# Fitting a minibinder to a diguanylate cyclase surface

This site on a Bacteroidota diguanylate cyclase posed a mixed chemical problem. A binder had to cover a patch of isoleucine, valine and threonine, satisfy exposed backbone groups, and accommodate both lysines and carboxylates nearby. All structures and binding effects described here were computed rather than measured.

Target sequence: MKSEQYKEALGQIETLIEEETDLIAGLSNIAAILHNSFKFWWTGFYLVKSENERDVLVVGPFQGPVACNRIQNGKGICGTAWKTKGTIIVDNVHEVENHIACSEESKSEIVVPLISDNVVVGVLDVDSERFSCFNEVDQQYLEQISQLITKKLWS

Starting binder: QEESELDELKRILEELLREAAAQGDDSAVIPIRPVLRLAEDDDESDADLRDMIRIIIASYKRRRRRRQ

Folding the sequences together gives this model.
């Protein structure tokens, strides 16, 4: 069932970005598709930007409540996914003692790095107000979506 | 007492890496290896490294619960 919902969303995303070349337009609508298809609490992107000779994740297009503007490399769940180049799933964000909660209602989270030519260019971050919302099905499809994103929107 | 919390966390992470690799669980292996490599290079503060290791351990232990 969740697998079928992901297949439908993936088809919508493929159609959406087939002719889209603008990063913000593409990411904005992808966040909306995922957010509305699954009723996630927060769905969005952080993008790696160079600021004052350092790289930092800066919030990009998203759906949901107000979020942190910036996340340092290696900090929190998003920063860990960035640093390690791997997807991180946390069933209960309260079990991560130094979790920086940008949304007070978040209980579980999946973060998928966006990787272009072996470089992390951003992360796809999805939060739920329920515990244990995400598993390997979410990982499989969100990783496929992230690969499609970087293939089409990062040259 | 002389074993730091970080040394304990590294040992646990190394054990989880061996377990994940033996099971062919590439999704678990991918985030573990870079963190162990960072511990060798002194590029991160001990506090930041501990925090990343705890996140990864939490993420991997959920996989173990699901395999019951």
């Amino acid at each position: 069932m969740k697998s079928e919902q992901y297949k439908e969303a993936l088809g919508q995303i493929e159609t959406l970005i087939e002719e889209e070349t603008d990063l913000i337009a593409g990411l904005s609508n992808i966040a909306a598709i995922l957010h509305n298809s699954f009723k996630f609490w927060w769905t969005g992107f952080y993008l790696v930007k160079s600021e004052n000779e350092r790289d930092v994740l800066v919030v990009g297009p998203f759906q949901g409540p107000v979020a942190c503007n910036r996340i340092q490399n290696g900090k929190g769940i998003c920063g860990t996914a960035w640093k390690t180049k791997g997807t991180i799933i946390v069933d209960n964000v309260h079990e991560v003692e130094n979790h920086i909660a940008c949304s007070e209602e978040s209980k579980s989270e999946i973060v998928v790095p966006l990787i272009s030519d072996n470089v992390v260019v951003g992360v796809l971050d999805v939060d739920s107000e329920r515990f244990s919302c995400f598993n390997e099905v979410d990982q499989q499809y969100l990783e496929q979506i992230s690969q499609l994103i970087t293939k089409k929107l990062w040259s | 007492q002389e074993e730091s919390e970080l040394d304990e966390l590294k040992r646990i992470l190394e054990e989880l890496l061996r377990e994940a690799a033996a099971q062919g669980d590439d999704s678990a292996v991918i985030p573990i290896r870079p963190v162990l490599r960072l511990a060798e290079d002194d590029d991160e503060s001990d506090a930041d490294l501990r925090d990343m290791i705890r996140i990864i351990i939490a993420s991997y232990k959920r996989r173990r619960r699901r395999r019951q």

The binder had 68 residues, so every higher residue number below belongs to the target. Its helix 3 supplied most of the contacts, helped by helix 2 and the loop between them. Each variant was made from the best design so far, the incumbent, and compared with it.

## The contact helices and their connecting loop

The first variant combined I30Y, S59N and R62N. I30 had grazed target residues T84 to G86, S59 had hydrogen-bonded to the I89 backbone, and R62 had rested on I89 and formed salt bridges with D91 and E136. In a word, the prediction was worse. N59 kept the backbone bond, but N62 lost both salt bridges and Y30 found no steady partner. Lost charge pairing or crowding at position 59 may have been responsible.

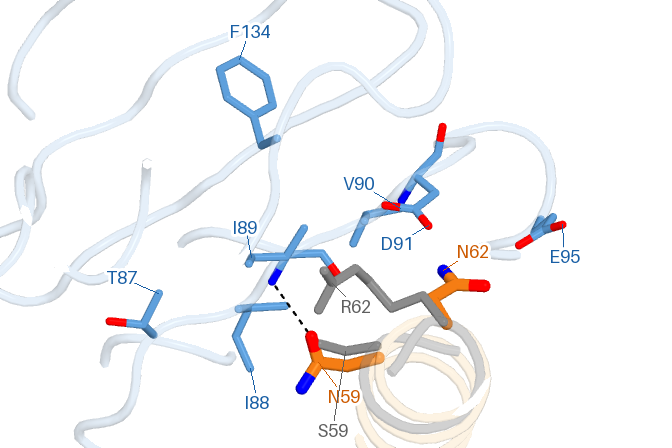
R62N and S59N near target I88, I89 and D91, with old side chains gray, new ones orange and target residues blue. These views use one predicted model apiece and draw its polar contacts as dashes; a bond that most other predictions lack is treated as absent in the text.

P34G replaced a helix 2 proline that had leaned on target T84. The binder's predicted hold was stronger, and this variant became the incumbent. G34 only brushed T84, but P31 gained contact with target G86 and R62 bonded to the F134 backbone. Removing a proline may have let the helix settle more comfortably.

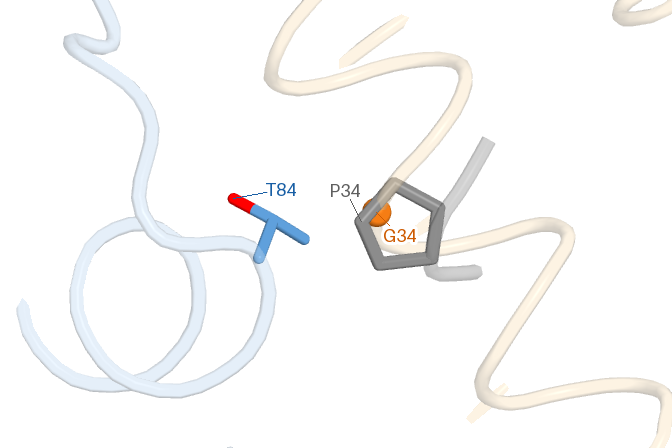
P34G beside target T84.

Next came L38A, D51Q and R62H. L38 had touched target K83, D51 had skimmed N98, and R62 had paired with D91 and E136. Predicted affinity rose, and all three substitutions were carried forward. A38 still met K83, Q51 hydrogen-bonded to the G76 and N98 backbones, and H62 exchanged the salt bridges for hydrogen bonds to D91 and E95. Glutamine's longer reach and ability to donate hydrogen bonds plausibly suited the exposed loops, though its contribution was not isolated.

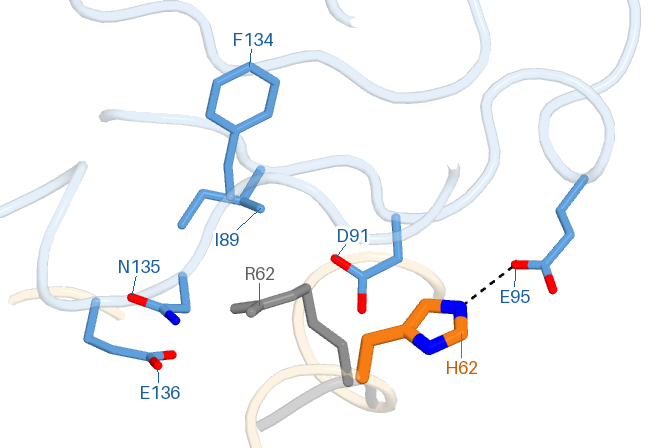
R62H near target D91, E95 and E136.

D43E and E44D altered the loop, alongside R54K in helix 3. D43 had lacked a steady partner, E44 had paired with target K83, and R54 had scarcely reached E97. The modelled interaction benefited, making this the new incumbent. D44 kept the K83 salt bridge, K54 formed one with E97, and E43 remained unengaged. The added charge pair was a plausible cause, although the substitutions came together.

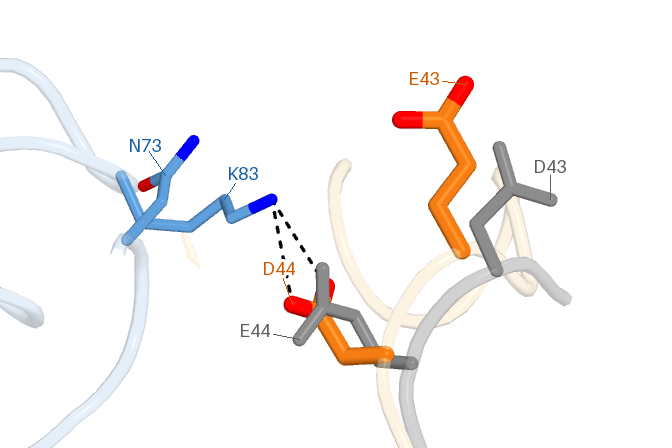
E44D and D43E with target N73 and K83.

## Around the target strand and its acidic neighbours

A28V, P31I and R63H were tried together. A28 had made no steady contact, P31 had lain against target G86 and I88, and R63 had held a salt bridge with E136 and a hydrogen bond with Q139. The computed verdict was a greatly impaired binder. V28 stayed unengaged and I31 added contact with T84, while H63 merely brushed Q139. Shorter and mostly neutral, histidine probably could not stand in for arginine here.

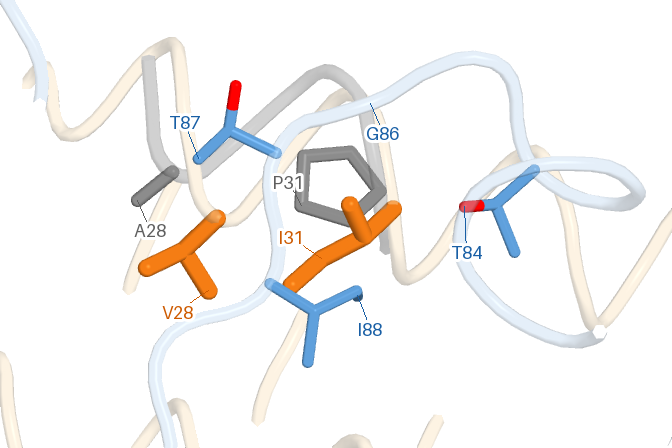
P31I and A28V with target T84, G86 and I88.

Another variant joined P31I and R63H to Q1S, at a terminus with no steady target contact. It was predicted to be far inferior to the incumbent. S1 found no partner, I31 again reached target T84, and H63 only grazed E136. The repeated result cast suspicion on the shared pair of substitutions.

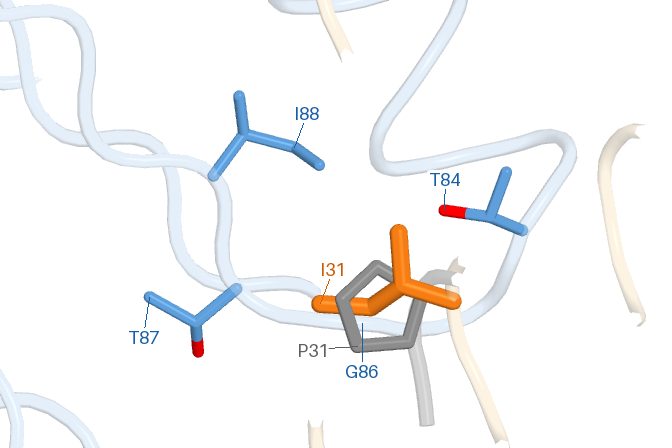
P31I beside target T84, G86 and I88.

P31I was then made alone, replacing the ring that met target G86 and I88. The prediction, in a word, was worse. I31 kept those contacts and added T84, but the binder's Q51 and K54 lost their links to target E97. A bulkier side chain may have disturbed how both helices sat, so extra local contact need not mean a better fit.

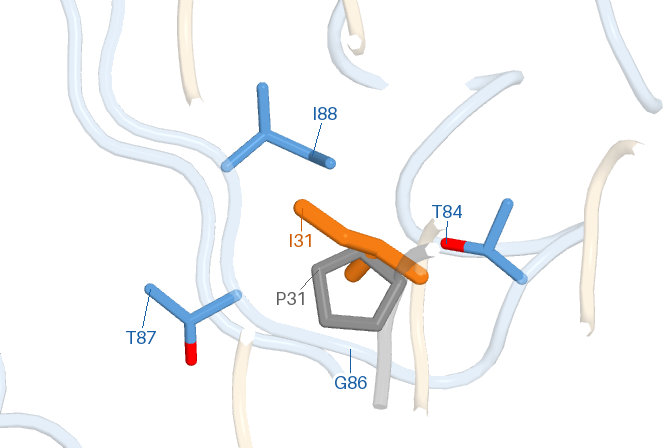
P31I with target T84, G86, T87 and I88.

S59T added a methyl group to the serine that bonded to the target's I89 backbone. The binder's modelled hold was much weaker. T59 preserved the bond and also pressed against I89. The contacts did not explain so large a penalty, though tight space beside the strand would fit both this result and the earlier variant containing S59N.

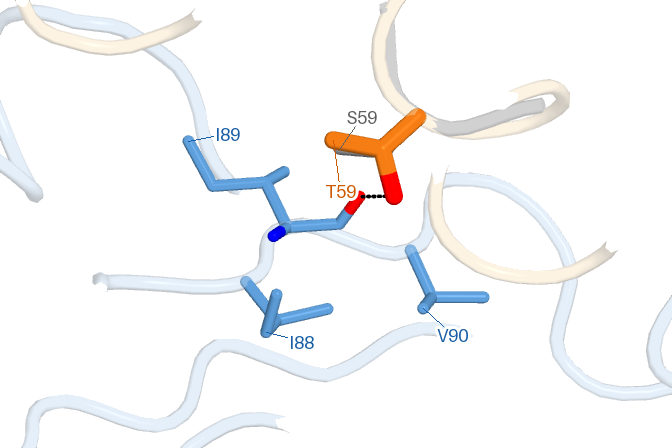
S59T beside target I88, I89 and V90.

S4A, I30T and P31I followed. S4 had no steady partner, I30 had skimmed target T84 to G86, and P31 had met G86 and I88. Predicted affinity fell sharply. A4 stayed unengaged, T30 remained marginal and I31 added T84, while R63 lost its E136 salt bridge. That loss may have compounded the cost of replacing the proline.

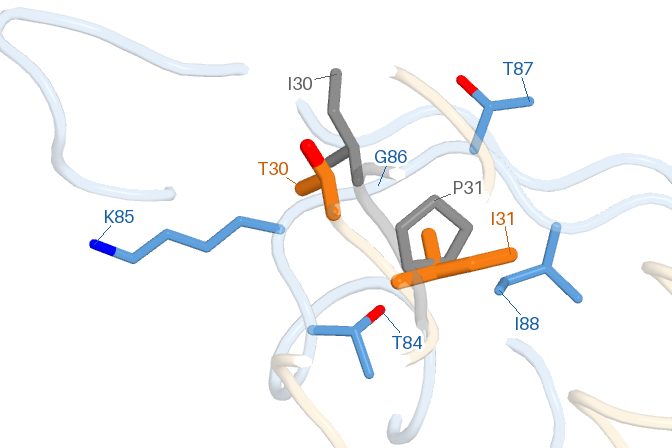
P31I and I30T near target T84, K85, G86 and I88.

R63H by itself replaced the arginine that engaged target E136 and Q139. The computed interaction suffered. H63 retained only a glancing contact with Q139, and the binder's R66 lost its salt bridge to D91. This supported a need for length and positive charge at position 63, even though histidine had been accommodated next door.

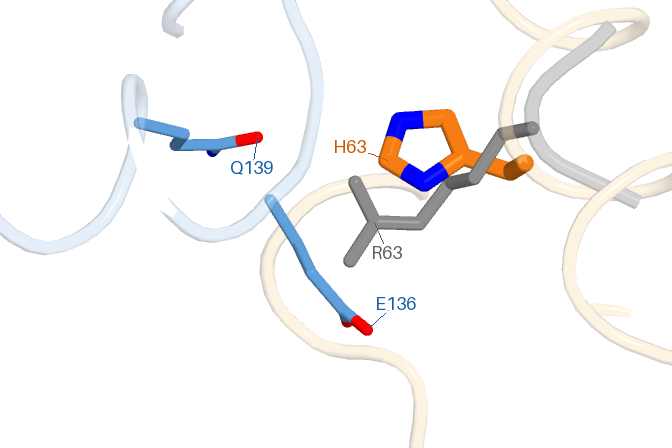
R63H with target E136 and Q139.

P31I and R63H were next combined with R66A, removing an arginine that had paired with target D91 and E136 and touched N135. The predicted verdict was a severely impaired binder. I31 lost I88, H63 had no steady partner, and A66 touched E136 without a charge to offer. Stripping both arginines probably left the acidic patch poorly complemented.

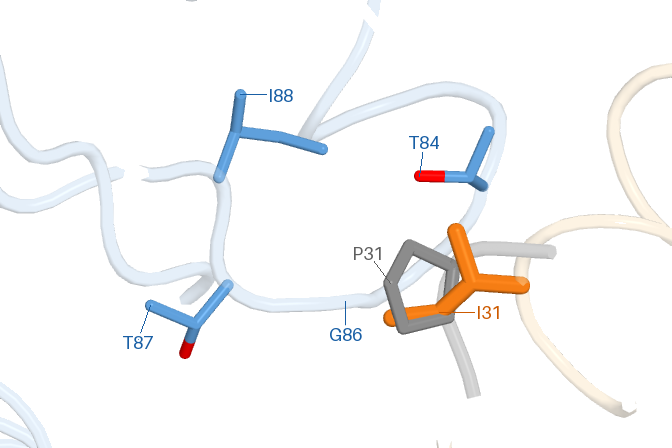
P31I near target T84, G86 and I88.

## The central patch and its flanks

D48E, Q51A and M52W changed the early part of helix 3. D48 had paired with target K75, Q51 had bonded to the G76 and E97 backbones, and M52 had nestled among G74, T80 and K83. The variant was predicted to be far inferior to the incumbent. It could not be placed reliably on the target, so its contacts were unknown. Tryptophan's bulk and the removal of glutamine's amide were both possible causes.

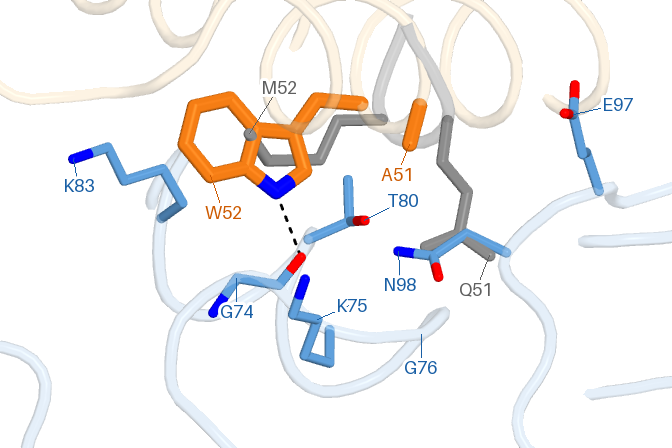
M52W and Q51A with target G74, G76, T80, K83 and E97.

S27H, P31L and R63N replaced a serine that grazed target Q139, the proline against G86 and I88, and the arginine at E136 and Q139. Summed up briefly, the prediction was much worse. H27 bonded to the T87 backbone and L31 kept proline's partners, but N63 lost E136. Links to target E97 also vanished, as with P31I alone, suggesting a similar disturbance.

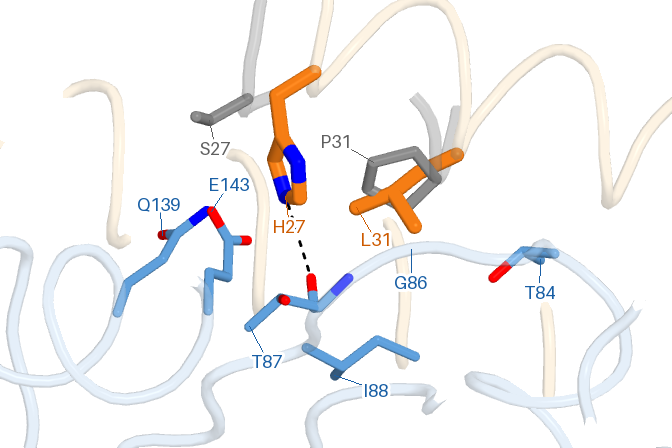
P31L and S27H near target G86, T87, I88 and Q139.

P31I and R66A returned with V35L. P31 had met target G86 and I88, R66 had bridged D91 and E136, and V35 had brushed T84. The predicted hold was far weaker. The binder shifted, leaving I31 touching only T84, L35 and A66 without steady partners, and D44 parted from target K83. Losing anchors at both ends of the interface probably mattered.

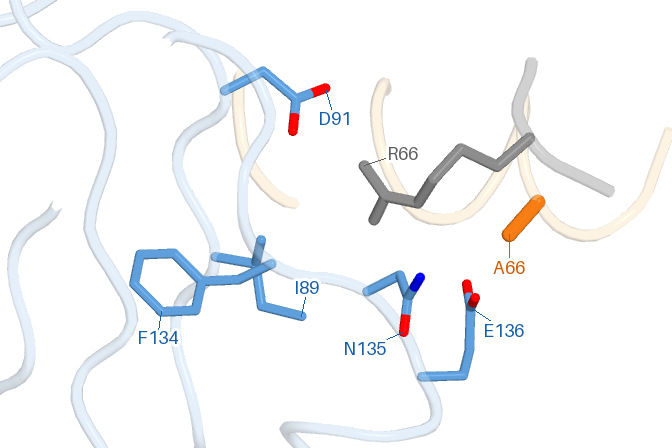
R66A near target D91, N135 and E136.

R18A changed a helix 1 residue with no steady target contact. Predicted affinity stayed about where it was, and the incumbent was retained. A18 was equally unengaged, suggesting that this side chain mattered little to recognition.

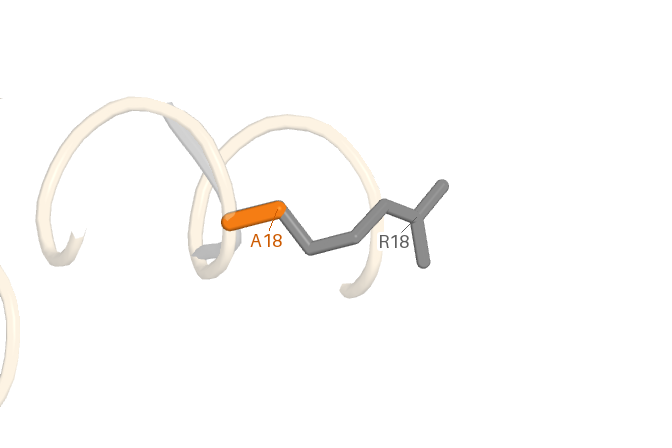
R18A, with no target residue close enough to be drawn.

V35L, R37L and R63Q came together. V35 and R37 had lightly touched target T84, while R63 had engaged E136 and Q139. The modelled interaction suffered. L35 settled against T84, L37 had no steady contact, and Q63 touched I89 and hydrogen-bonded to D91. Neither position 63 nor R66 now formed a salt bridge with E136, a loss the new contacts apparently did not repay.

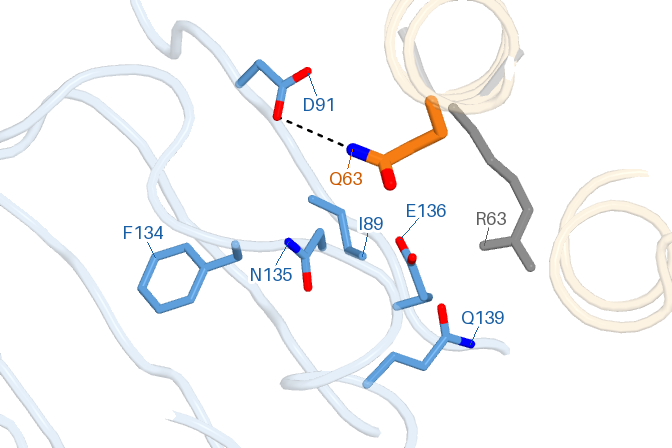
R63Q with target I89, D91, E136 and Q139.

Y60F removed the hydroxyl from a helix 3 tyrosine that had no steady target partner. The computed verdict was a greatly impaired binder. F60 had no partner either, although R66 lost its salt bridge with target D91. Direct contacts did not explain the result; the hydroxyl may have helped organize the binder itself.

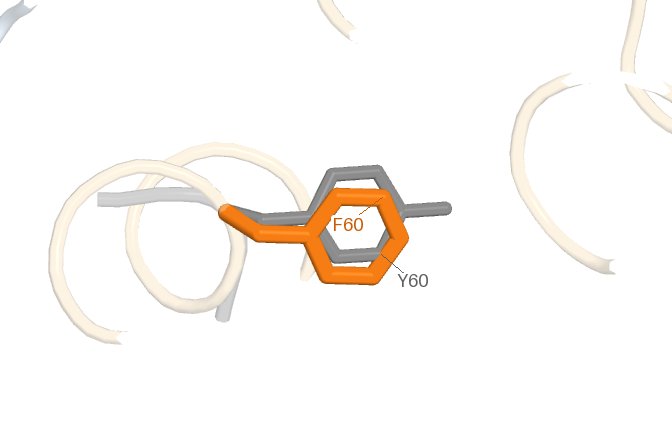
Y60F, with no target residue near enough to be drawn.

## The whole interface

The best design was the incumbent carrying P34G, L38A, D43E, E44D, D51Q, R54K and R62H. It was predicted to bind far better than the start, and its interface was modelled with confidence.

Final binder: QEESELDELKRILEELLREAAAQGDDSAVIPIRGVLRAAEDDEDSDADLRQMIKIIIASYKHRRRRRQ

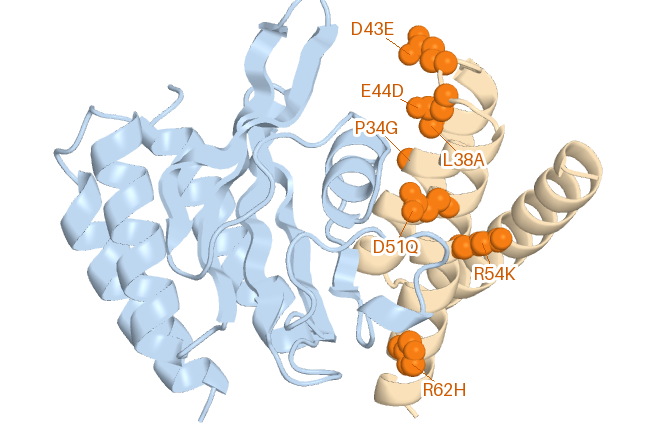
The final complex, with the target pale blue, the binder pale orange and side chains that differ from the start as orange spheres.

The predictions favored a nonpolar centre, with the binder's M52, I55 and I56 covering the target around I77, T80 and V96. Beside it, they favored compact P31 against G86 and I88, small S59 bonding to the I89 backbone, and glycine over proline at position 34. The best design also used Q51 to reach exposed loop backbone and H62 to meet target D91 and E95.

Around the rim, the predictions favored complementary charges: binder D44 and D48 for target K83 and K75, K54 for E97, R63 for E136, and R66 for D91 and E136. They argued against larger side chains at positions 31 and 59, shorter neutral ones at 63, and removal of the Y60 hydroxyl. Tryptophan at 52 and alanine at 51 or 66 also looked unfavorable, but were tested only alongside other substitutions.